The surface covered by the binder was a largely helical patch of a carrier domain-containing protein from Streptomycetaceae, where leucines lay among charged, mostly acidic side chains. The binder was a nanobody of 125 residues, and both chains are numbered sequentially, without an antibody scheme.

Target sequence: MKVEEVVRCLLTDKFGVDASDIESHVPLRRLRMDSLALEELRLLVEERLDVDLDAVELTSRDTVGHLLGAVQSAARNGGTA

Starting nanobody: QVQLQESGGGLVQAGGSLRLSCTTSGFTSNKYAISWFRQAPGEEREFVGEIKVSTGNTRYADSVKGRFTISRDNAKNTFYLQMNSLKTEDTAVYYCARQYGYYRGGIVSYIFDPWGQGTQVTVSS

This is the structural model for those sequences.
């Protein structure tokens, strides 16, 4: 399953984000993903994708595209944690 | 009852240090993390760092990495946030919260509960 599919499903199913609002340039803040929600998302992504995101910083100012890129990068380097 | 209480906040000059405490009571499991958040006036709440209790592993926001350290005491009922090289930008109310997950039918859920009431840190120039 691709990183994007997992992250999109989590945003819609766990955080109630409207799928049509999930676009690469959109800041996570606009999706109501504050710092607390982002910590919840981090834990869920780590569980679903078996990746280590400890080195990845996620803030509400980051865009969806930045989030996806960071997770994809961690997945490619996933044995390094 | 599971409870958290922050203490140790105060006024400190830029470049100085301060240690916050998060005292826990009523915890019956080691499957949790203690997370620190902060909120400056007019800002959203910001993650600062965490310690995973079962492993001792810590993680920090980039804005505090290298300056802040999370630890716990040998009795394991108090967690510390050591803040060094403080900047005026670190001025905020600091909160600790328990973060834990549990499985139900193969699905994990995560909760931040309880939260402390917060302790004010003010960094002056």
């Amino acid at each position: 399953m691709k990183v994007e599919e997992v992250v999109r499903c989590l945003l819609t199913d766990k955080f109630g984000v409207d799928a049509s609002d999930i676009e690469s340039h959109v800041p996570l803040r606009r999706l109501r993903m504050d710092s607390l929600a982002l910590e919840e998302l981090r834990l869920l992504v780590e569980e679903r994708l078996d990746v280590d995101l400890d080195a990845v910083e996620l803030t509400s100012r980051d865009t969806v595209g930045h989030l996806l890129g960071a997770v994809q990068s961690a997945a490619r380097n996933g044995g390094t944690a | 009852q599971v409870q958290l209480q922050e203490s140790g906040g105060g006024l400190v000059q830029a470049g100085g240090s301060l240690r916050l405490s998060c005292t826990t009571s009523g915890f019956t499991s080691n499957k949790y993390a203690i997370s620190w958040f902060r909120q400056a006036p007019g800002e959203e709440r910001e993650f600062v760092g965490e310690i995973k209790v079962s492993t001792g592993n810590t993680r920090y926001a980039d804005s505090v990495k290298g300056r802040f350290t999370i630890s716990r005491d040998n009795a394991k009922n108090t967690f510390y946030l050591q803040m060094n090289s403080l900047k005026t930008e670190d001025t905020a109310v600091y909160y600790c919260a328990r973060q834990y997950g549990y499985y139900r039918g193969g699905i994990v859920s995560y909760i931040f509960d309880p939260w402390g009431q917060g302790t004010q840190v003010t960094v002056s120039s």

All structures and binding effects were computed and do not represent experimental findings. Each candidate was made from the incumbent, the best design up to that point. The starting nanobody could not be placed reliably on the target.

## Candidate 1

The verdict on R59S + Y103P + I107L was poorer predicted binding. The mutations removed a charge from CDR2 and altered CDR3, but neither design had a dependable pose, so contacts could not explain the decline.

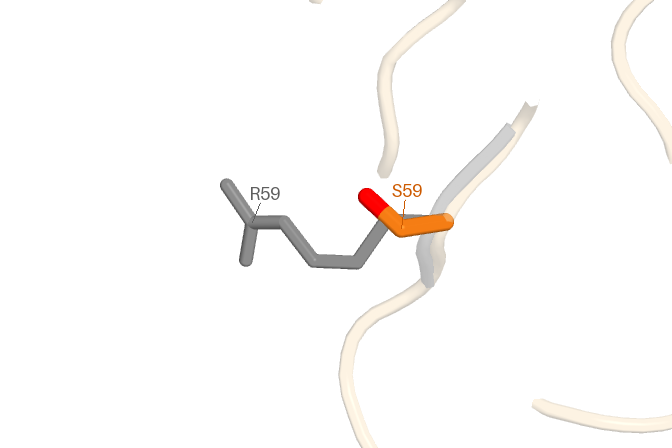
R59S, with the old binder laid onto the new pose (old side chain gray, new orange; target residues, elsewhere blue, are too distant to appear). Only one of the repeated predictions is pictured each time, with dashes for its possible hydrogen bonds; the text follows the consensus of the predictions, so the two can differ.

## Candidate 2

Next came Y110W + F112T, which left predicted binding about the same. These CDR3 mutations enlarged one aromatic side chain and removed another without settling the pose, and the starting design remained the incumbent.

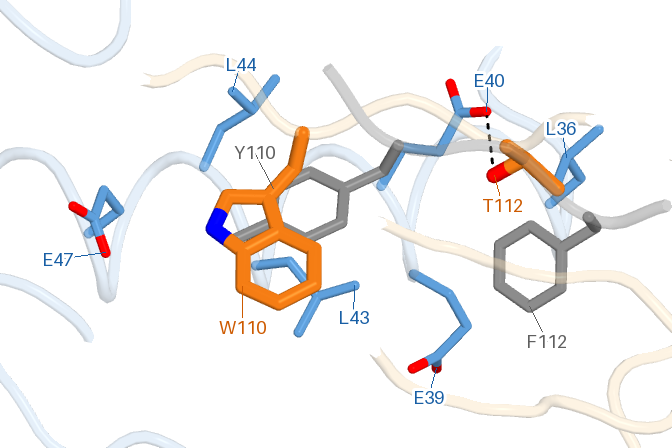
Y110W + F112T near target Leu36, Leu43 and Leu44.

## Candidate 3

Swapped into the incumbent, S54V + R104V strengthened predicted binding and was carried forward. A credible pose emerged, although neither Val54 in CDR2 nor Val104 in CDR3 touched the target consistently. The benefit may have been indirect, perhaps through loop conformation.

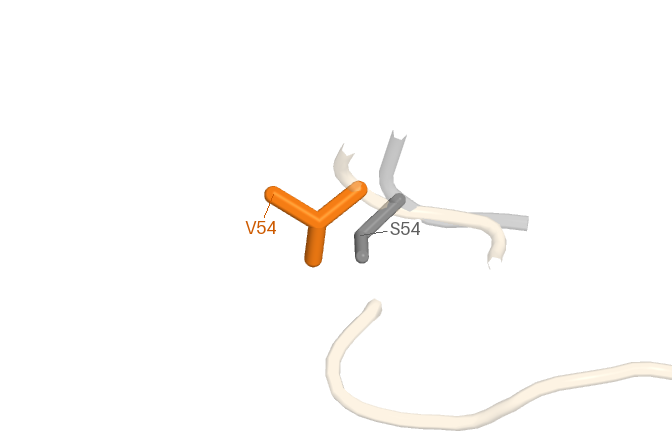
S54V, with no target residue near enough to draw.

## Candidate 4

With Y110I + F112W, predicted affinity rose, and both mutations were kept. Ile110 lay against target Leu43 and Leu44, as the tyrosine had. Trp112 retained the phenylalanine's contacts with target Leu36, Glu39 and Glu40 and also reached Leu43. The larger ring plausibly covered more nonpolar surface, though its effect was not isolated. Binder Asp62 lost a backbone hydrogen bond to target Glu57.

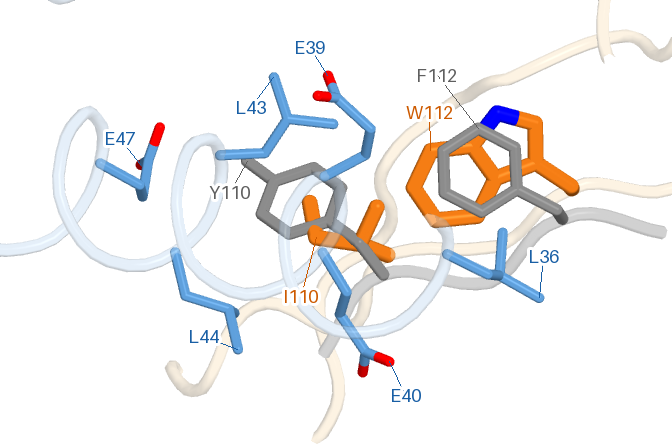
Y110I + F112W beside target Leu36, Glu39, Glu40, Leu43 and Leu44.

## Candidate 5

The result of K52T + Y103N was much poorer predicted binding. Binder Lys52 had formed a salt bridge with target Asp54, and binder Tyr103 a hydrogen bond to target Glu47. The shorter replacements probably could not span those gaps, and the pose became uncertain.

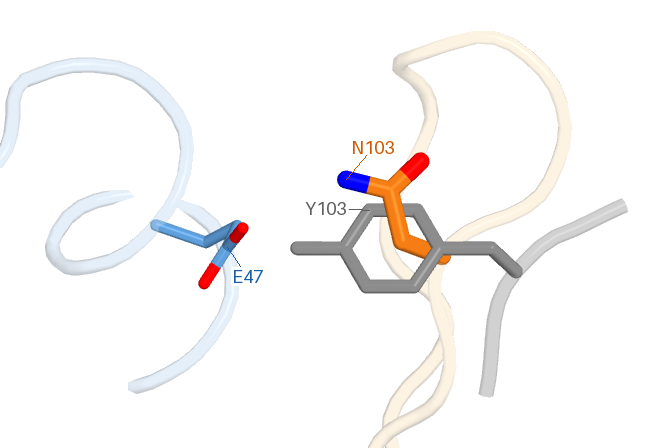
Y103N laid onto the earlier pose, beside target Glu47.

## Candidate 6

The next pair, R59H + Q99M, hurt predicted binding. Binder Arg59 had formed a salt bridge with target Glu39 and rested against Arg42 and Asp54, while binder Gln99 touched target Leu43. No reliable pose remained, perhaps because histidine is shorter than arginine and mostly uncharged.

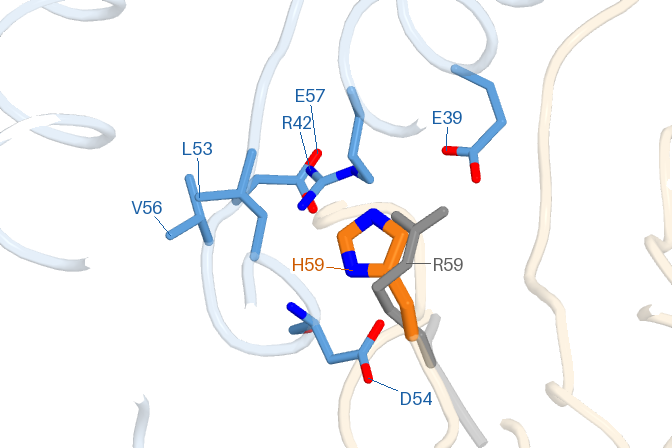
R59H near target Glu39, Arg42 and Asp54.

## Candidate 7

Introduced into the incumbent, K52R + Y103F + I110V severely impaired modelled binding. Though conservative, the mutations reshaped the cation facing target Asp54, removed the hydroxyl available to Glu47 and shortened the side chain on Leu43 and Leu44. Any of these might have unsettled the pose, which was no longer well defined.

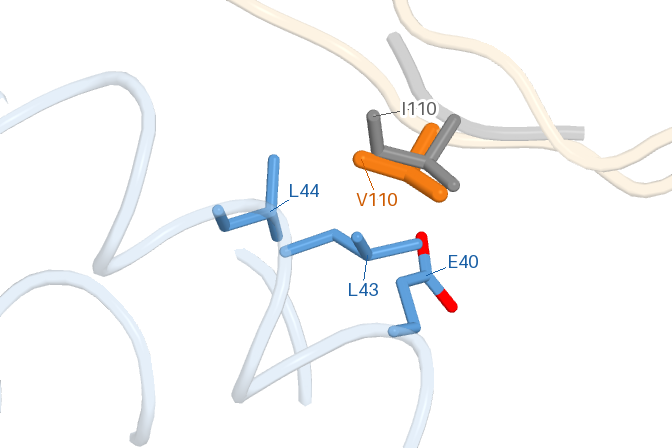
I110V beside target Glu40, Leu43 and Leu44.

## Candidate 8

With G101A + S109D + I110Y, predicted affinity increased greatly, making this the incumbent. Whereas Ser109 had made no steady contact, Asp109 formed a salt bridge with target Lys14, which may have outweighed repulsion from nearby Glu40. The restored Tyr110 covered target Leu43 and Leu44, as isoleucine had. Binder position 101 still lacked a steady contact, and Tyr103 lost its hydrogen bond to target Glu47. No single mutation could be credited.

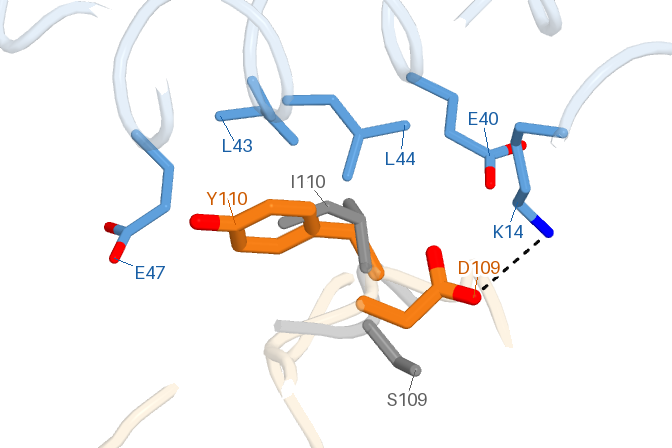
S109D + I110Y with target Lys14, Glu40, Leu43 and Leu44.

## Candidate 9

The verdict on Q99F + Y110H was far weaker predicted binding. Phe99 kept the contact with target Leu43 and added Glu40. His110 hydrogen-bonded to target Glu40 and kept Leu44 but left Leu43. Poorer leucine coverage, or binder Glu50 approaching the like charge of target Asp54, may have outweighed a new salt bridge from binder Lys31 to target Glu47.

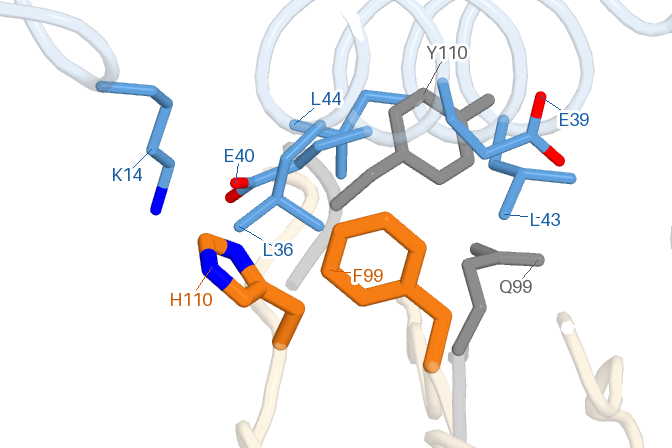
Q99F + Y110H near target Glu40, Leu43 and Leu44, with the old binder laid onto the new pose.

## Candidate 10

Next came Y110R + W112Y, which badly hurt predicted binding. Arg110 gave up the packing against target Leu43 and Leu44, while Tyr112 kept target Leu36, Glu39 and Glu40 but lost Leu43. Uncovering these hydrophobic side chains was a likely cause.

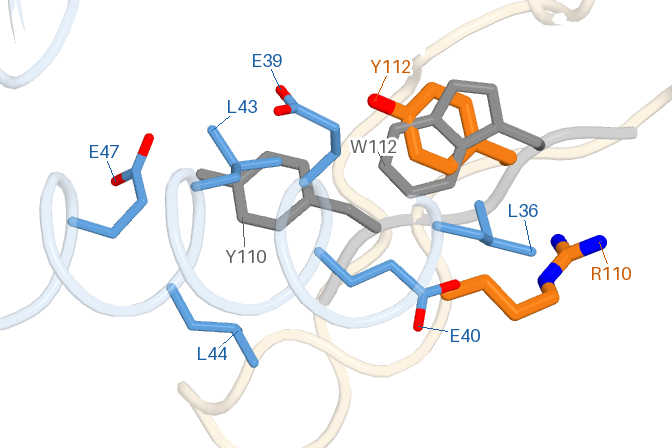
Y110R + W112Y near target Leu36, Leu43 and Leu44.

## Candidate 11

Placed in the incumbent, D109E + Y110R sharply reduced computed binding. Glutamate lengthened the acid that had paired with target Lys14, and arginine put a charge where a ring had covered target Leu43 and Leu44. Without a trustworthy pose, neither effect could be traced.

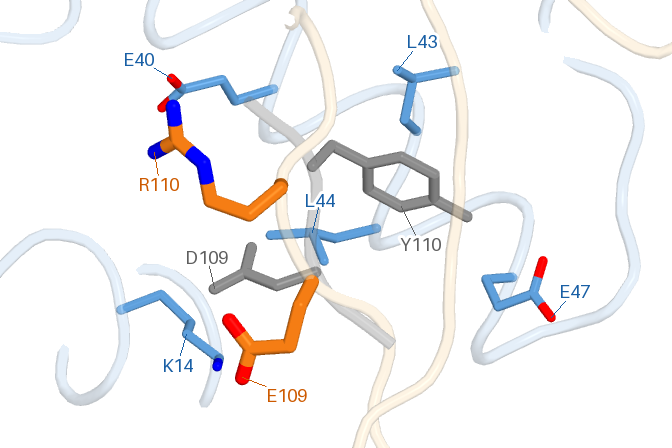
D109E + Y110R with target Lys14, Leu43 and Leu44.

## Candidate 12

With R59S + Y110F, predicted affinity fell steeply. In this incumbent, Arg59 formed salt bridges with both target Glu39 and Asp54, which serine could not supply. The pose became uncertain, more plausibly from that loss than from removing the hydroxyl of binder Tyr110.

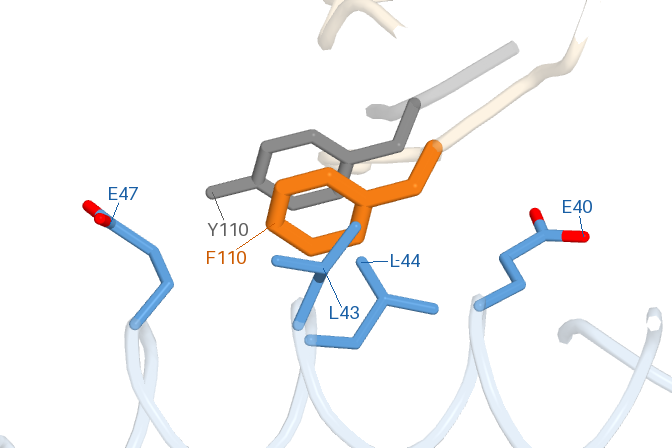
Y110F laid onto the earlier pose, beside target Leu43 and Leu44.

## Candidate 13

The outcome of V108Y + W112F was much poorer predicted binding. Tyr108 kept the valine's contact with target Glu47 and added a backbone hydrogen bond to Arg48, while Phe112 touched the same target residues as tryptophan. The contacts did not explain the loss, although the smaller ring may have buried less surface.

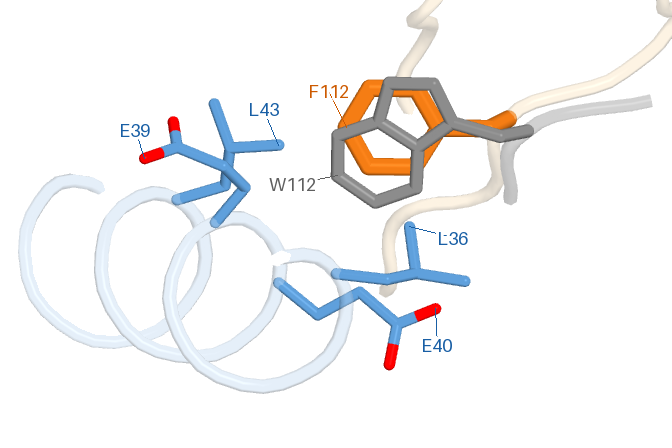
W112F against target Leu36, Glu39, Glu40 and Leu43.

## Candidate 14

The following pair, R59M + D109S, greatly harmed predicted binding. Neutral side chains replaced the partners of target Glu39, Asp54 and Lys14, and no dependable pose remained, suggesting that these salt bridges helped to orient the nanobody.

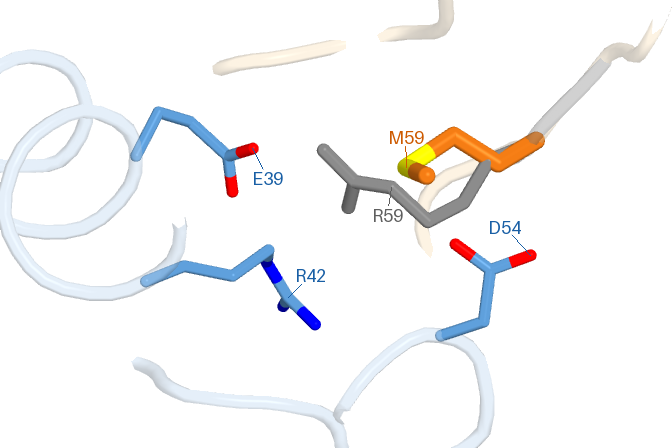
R59M laid onto the earlier pose, near target Glu39, Arg42 and Asp54.

## Candidate 15

Swapped into the incumbent, V108R + Y110F scarcely altered predicted binding and was not retained. Arg108 added a salt bridge with target Glu47 and a backbone hydrogen bond to Arg48. Phe110 still covered target Leu43 and Leu44 and also met Glu47. The tyrosine hydroxyl thus seemed dispensable, unless the arginine's gains masked its loss.

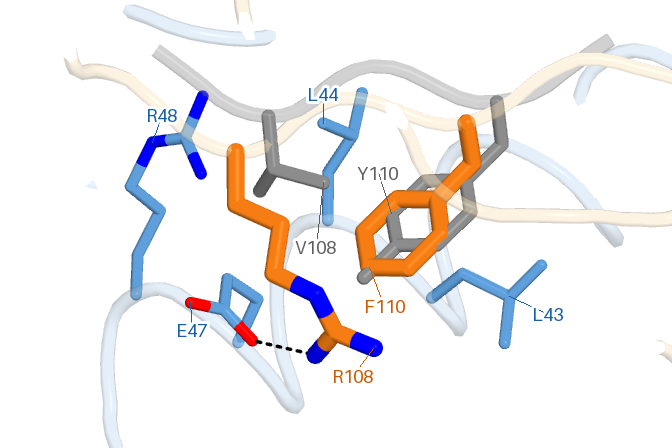
V108R + Y110F with target Leu43, Leu44, Glu47 and Arg48.

## Candidate 16

Under K52N + Y110L, expected affinity dropped sharply, and the pose became unreliable. Binder Lys52 had only grazed target Asp54 in this incumbent, so exchanging a flat ring for a branched chain over target Leu43 and Leu44 may have mattered more.

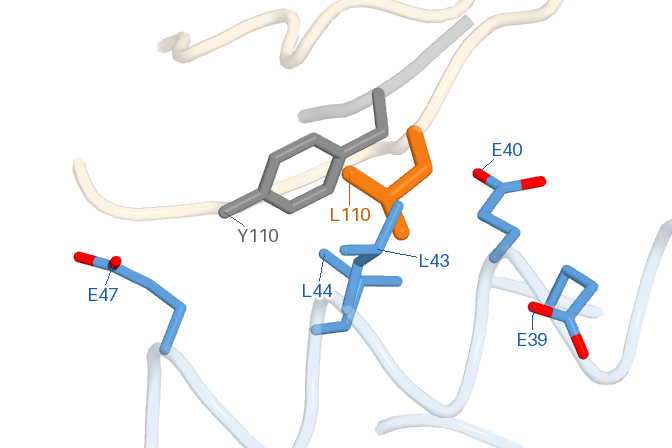
Y110L laid onto the earlier pose, beside target Leu43 and Leu44.

## Candidate 17

The verdict on R59D + Y110V was far poorer predicted binding. Aspartate reversed the charge facing target Glu39 and Asp54, probably turning attraction into repulsion, while valine offered target Leu43 and Leu44 less surface. The binder could not be placed with confidence.

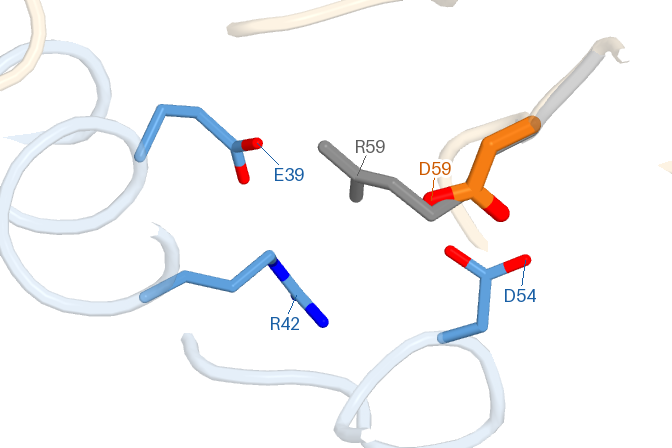
R59D laid onto the earlier pose, near target Glu39, Arg42 and Asp54.

## Candidate 18

Then came R59L + Y110F, which severely weakened predicted binding and left the pose unresolved. Since Phe110 had been tolerated alongside V108R, the likelier cause was leucine's inability to form salt bridges with target Glu39 and Asp54.

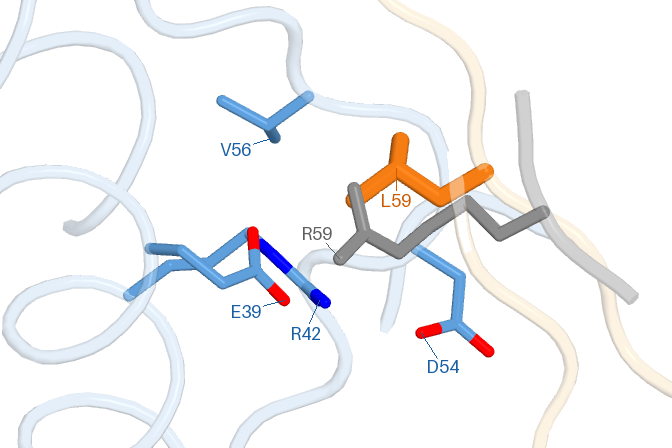
R59L near target Glu39, Arg42, Asp54 and Val56.

## Candidate 19

Introduced into the incumbent, Q99L + V108I strongly impaired predicted binding. Ile108 stayed on target Glu47 and gained a backbone hydrogen bond to Arg48. Leu99 kept target Leu43 but also pressed nonpolar atoms against Glu39 and Glu40. Among other shifts, binder Trp112 lost target Leu43, and the backbone hydrogen bond to target Ser35 passed from binder Phe47 to Arg45, suggesting a less favorable seating.

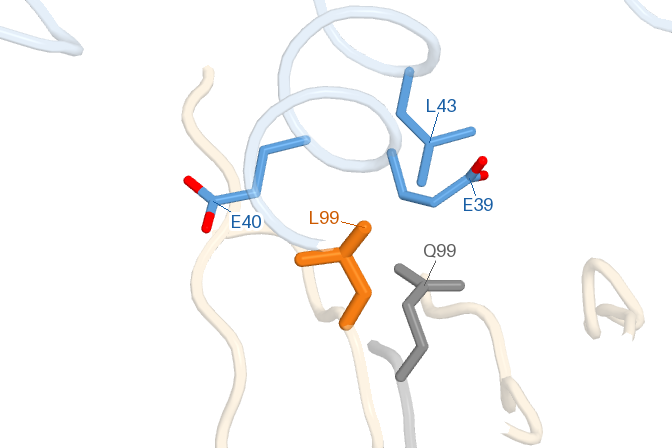
Q99L beside target Glu39, Glu40 and Leu43.

## The resulting design

Candidate 8 was the best design overall, differing from the start by S54V + G101A + R104V + S109D + F112W. It was predicted to bind far better than the starting nanobody, with an interface modelled at moderate confidence.

Final nanobody: QVQLQESGGGLVQAGGSLRLSCTTSGFTSNKYAISWFRQAPGEEREFVGEIKVVTGNTRYADSVKGRFTISRDNAKNTFYLQMNSLKTEDTAVYYCARQYAYYVGGIVDYIWDPWGQGTQVTVSS

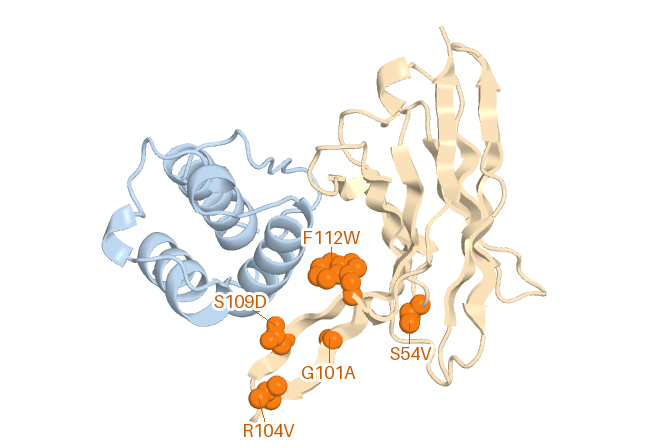
The final complex, with the target pale blue, the binder pale orange and side chains that differ from the start as orange spheres.

The predictions favored large aromatic side chains over the target's leucines: binder Trp112 across target Leu36 and Leu43, and tyrosine, or possibly phenylalanine, at binder position 110 over target Leu43 and Leu44. Framework Phe37 and Trp115 added packing against target Leu36. Around this core, they favored complementary charges, with binder Arg59 paired to target Glu39 and Asp54, and binder Asp109 to target Lys14. Glutamine was the safest choice at binder position 99, while position 108 accommodated valine or arginine.

Because mutations always came in groups, these preferences remained inferences. Within that limit, the predictions argued against replacing the binder's Arg59 or Asp109, shrinking Trp112, making position 99 hydrophobic, or putting histidine, arginine or a smaller aliphatic residue in place of Tyr110. Extra polar contacts at the edge of the site did not rescue candidates whose central packing had been disturbed.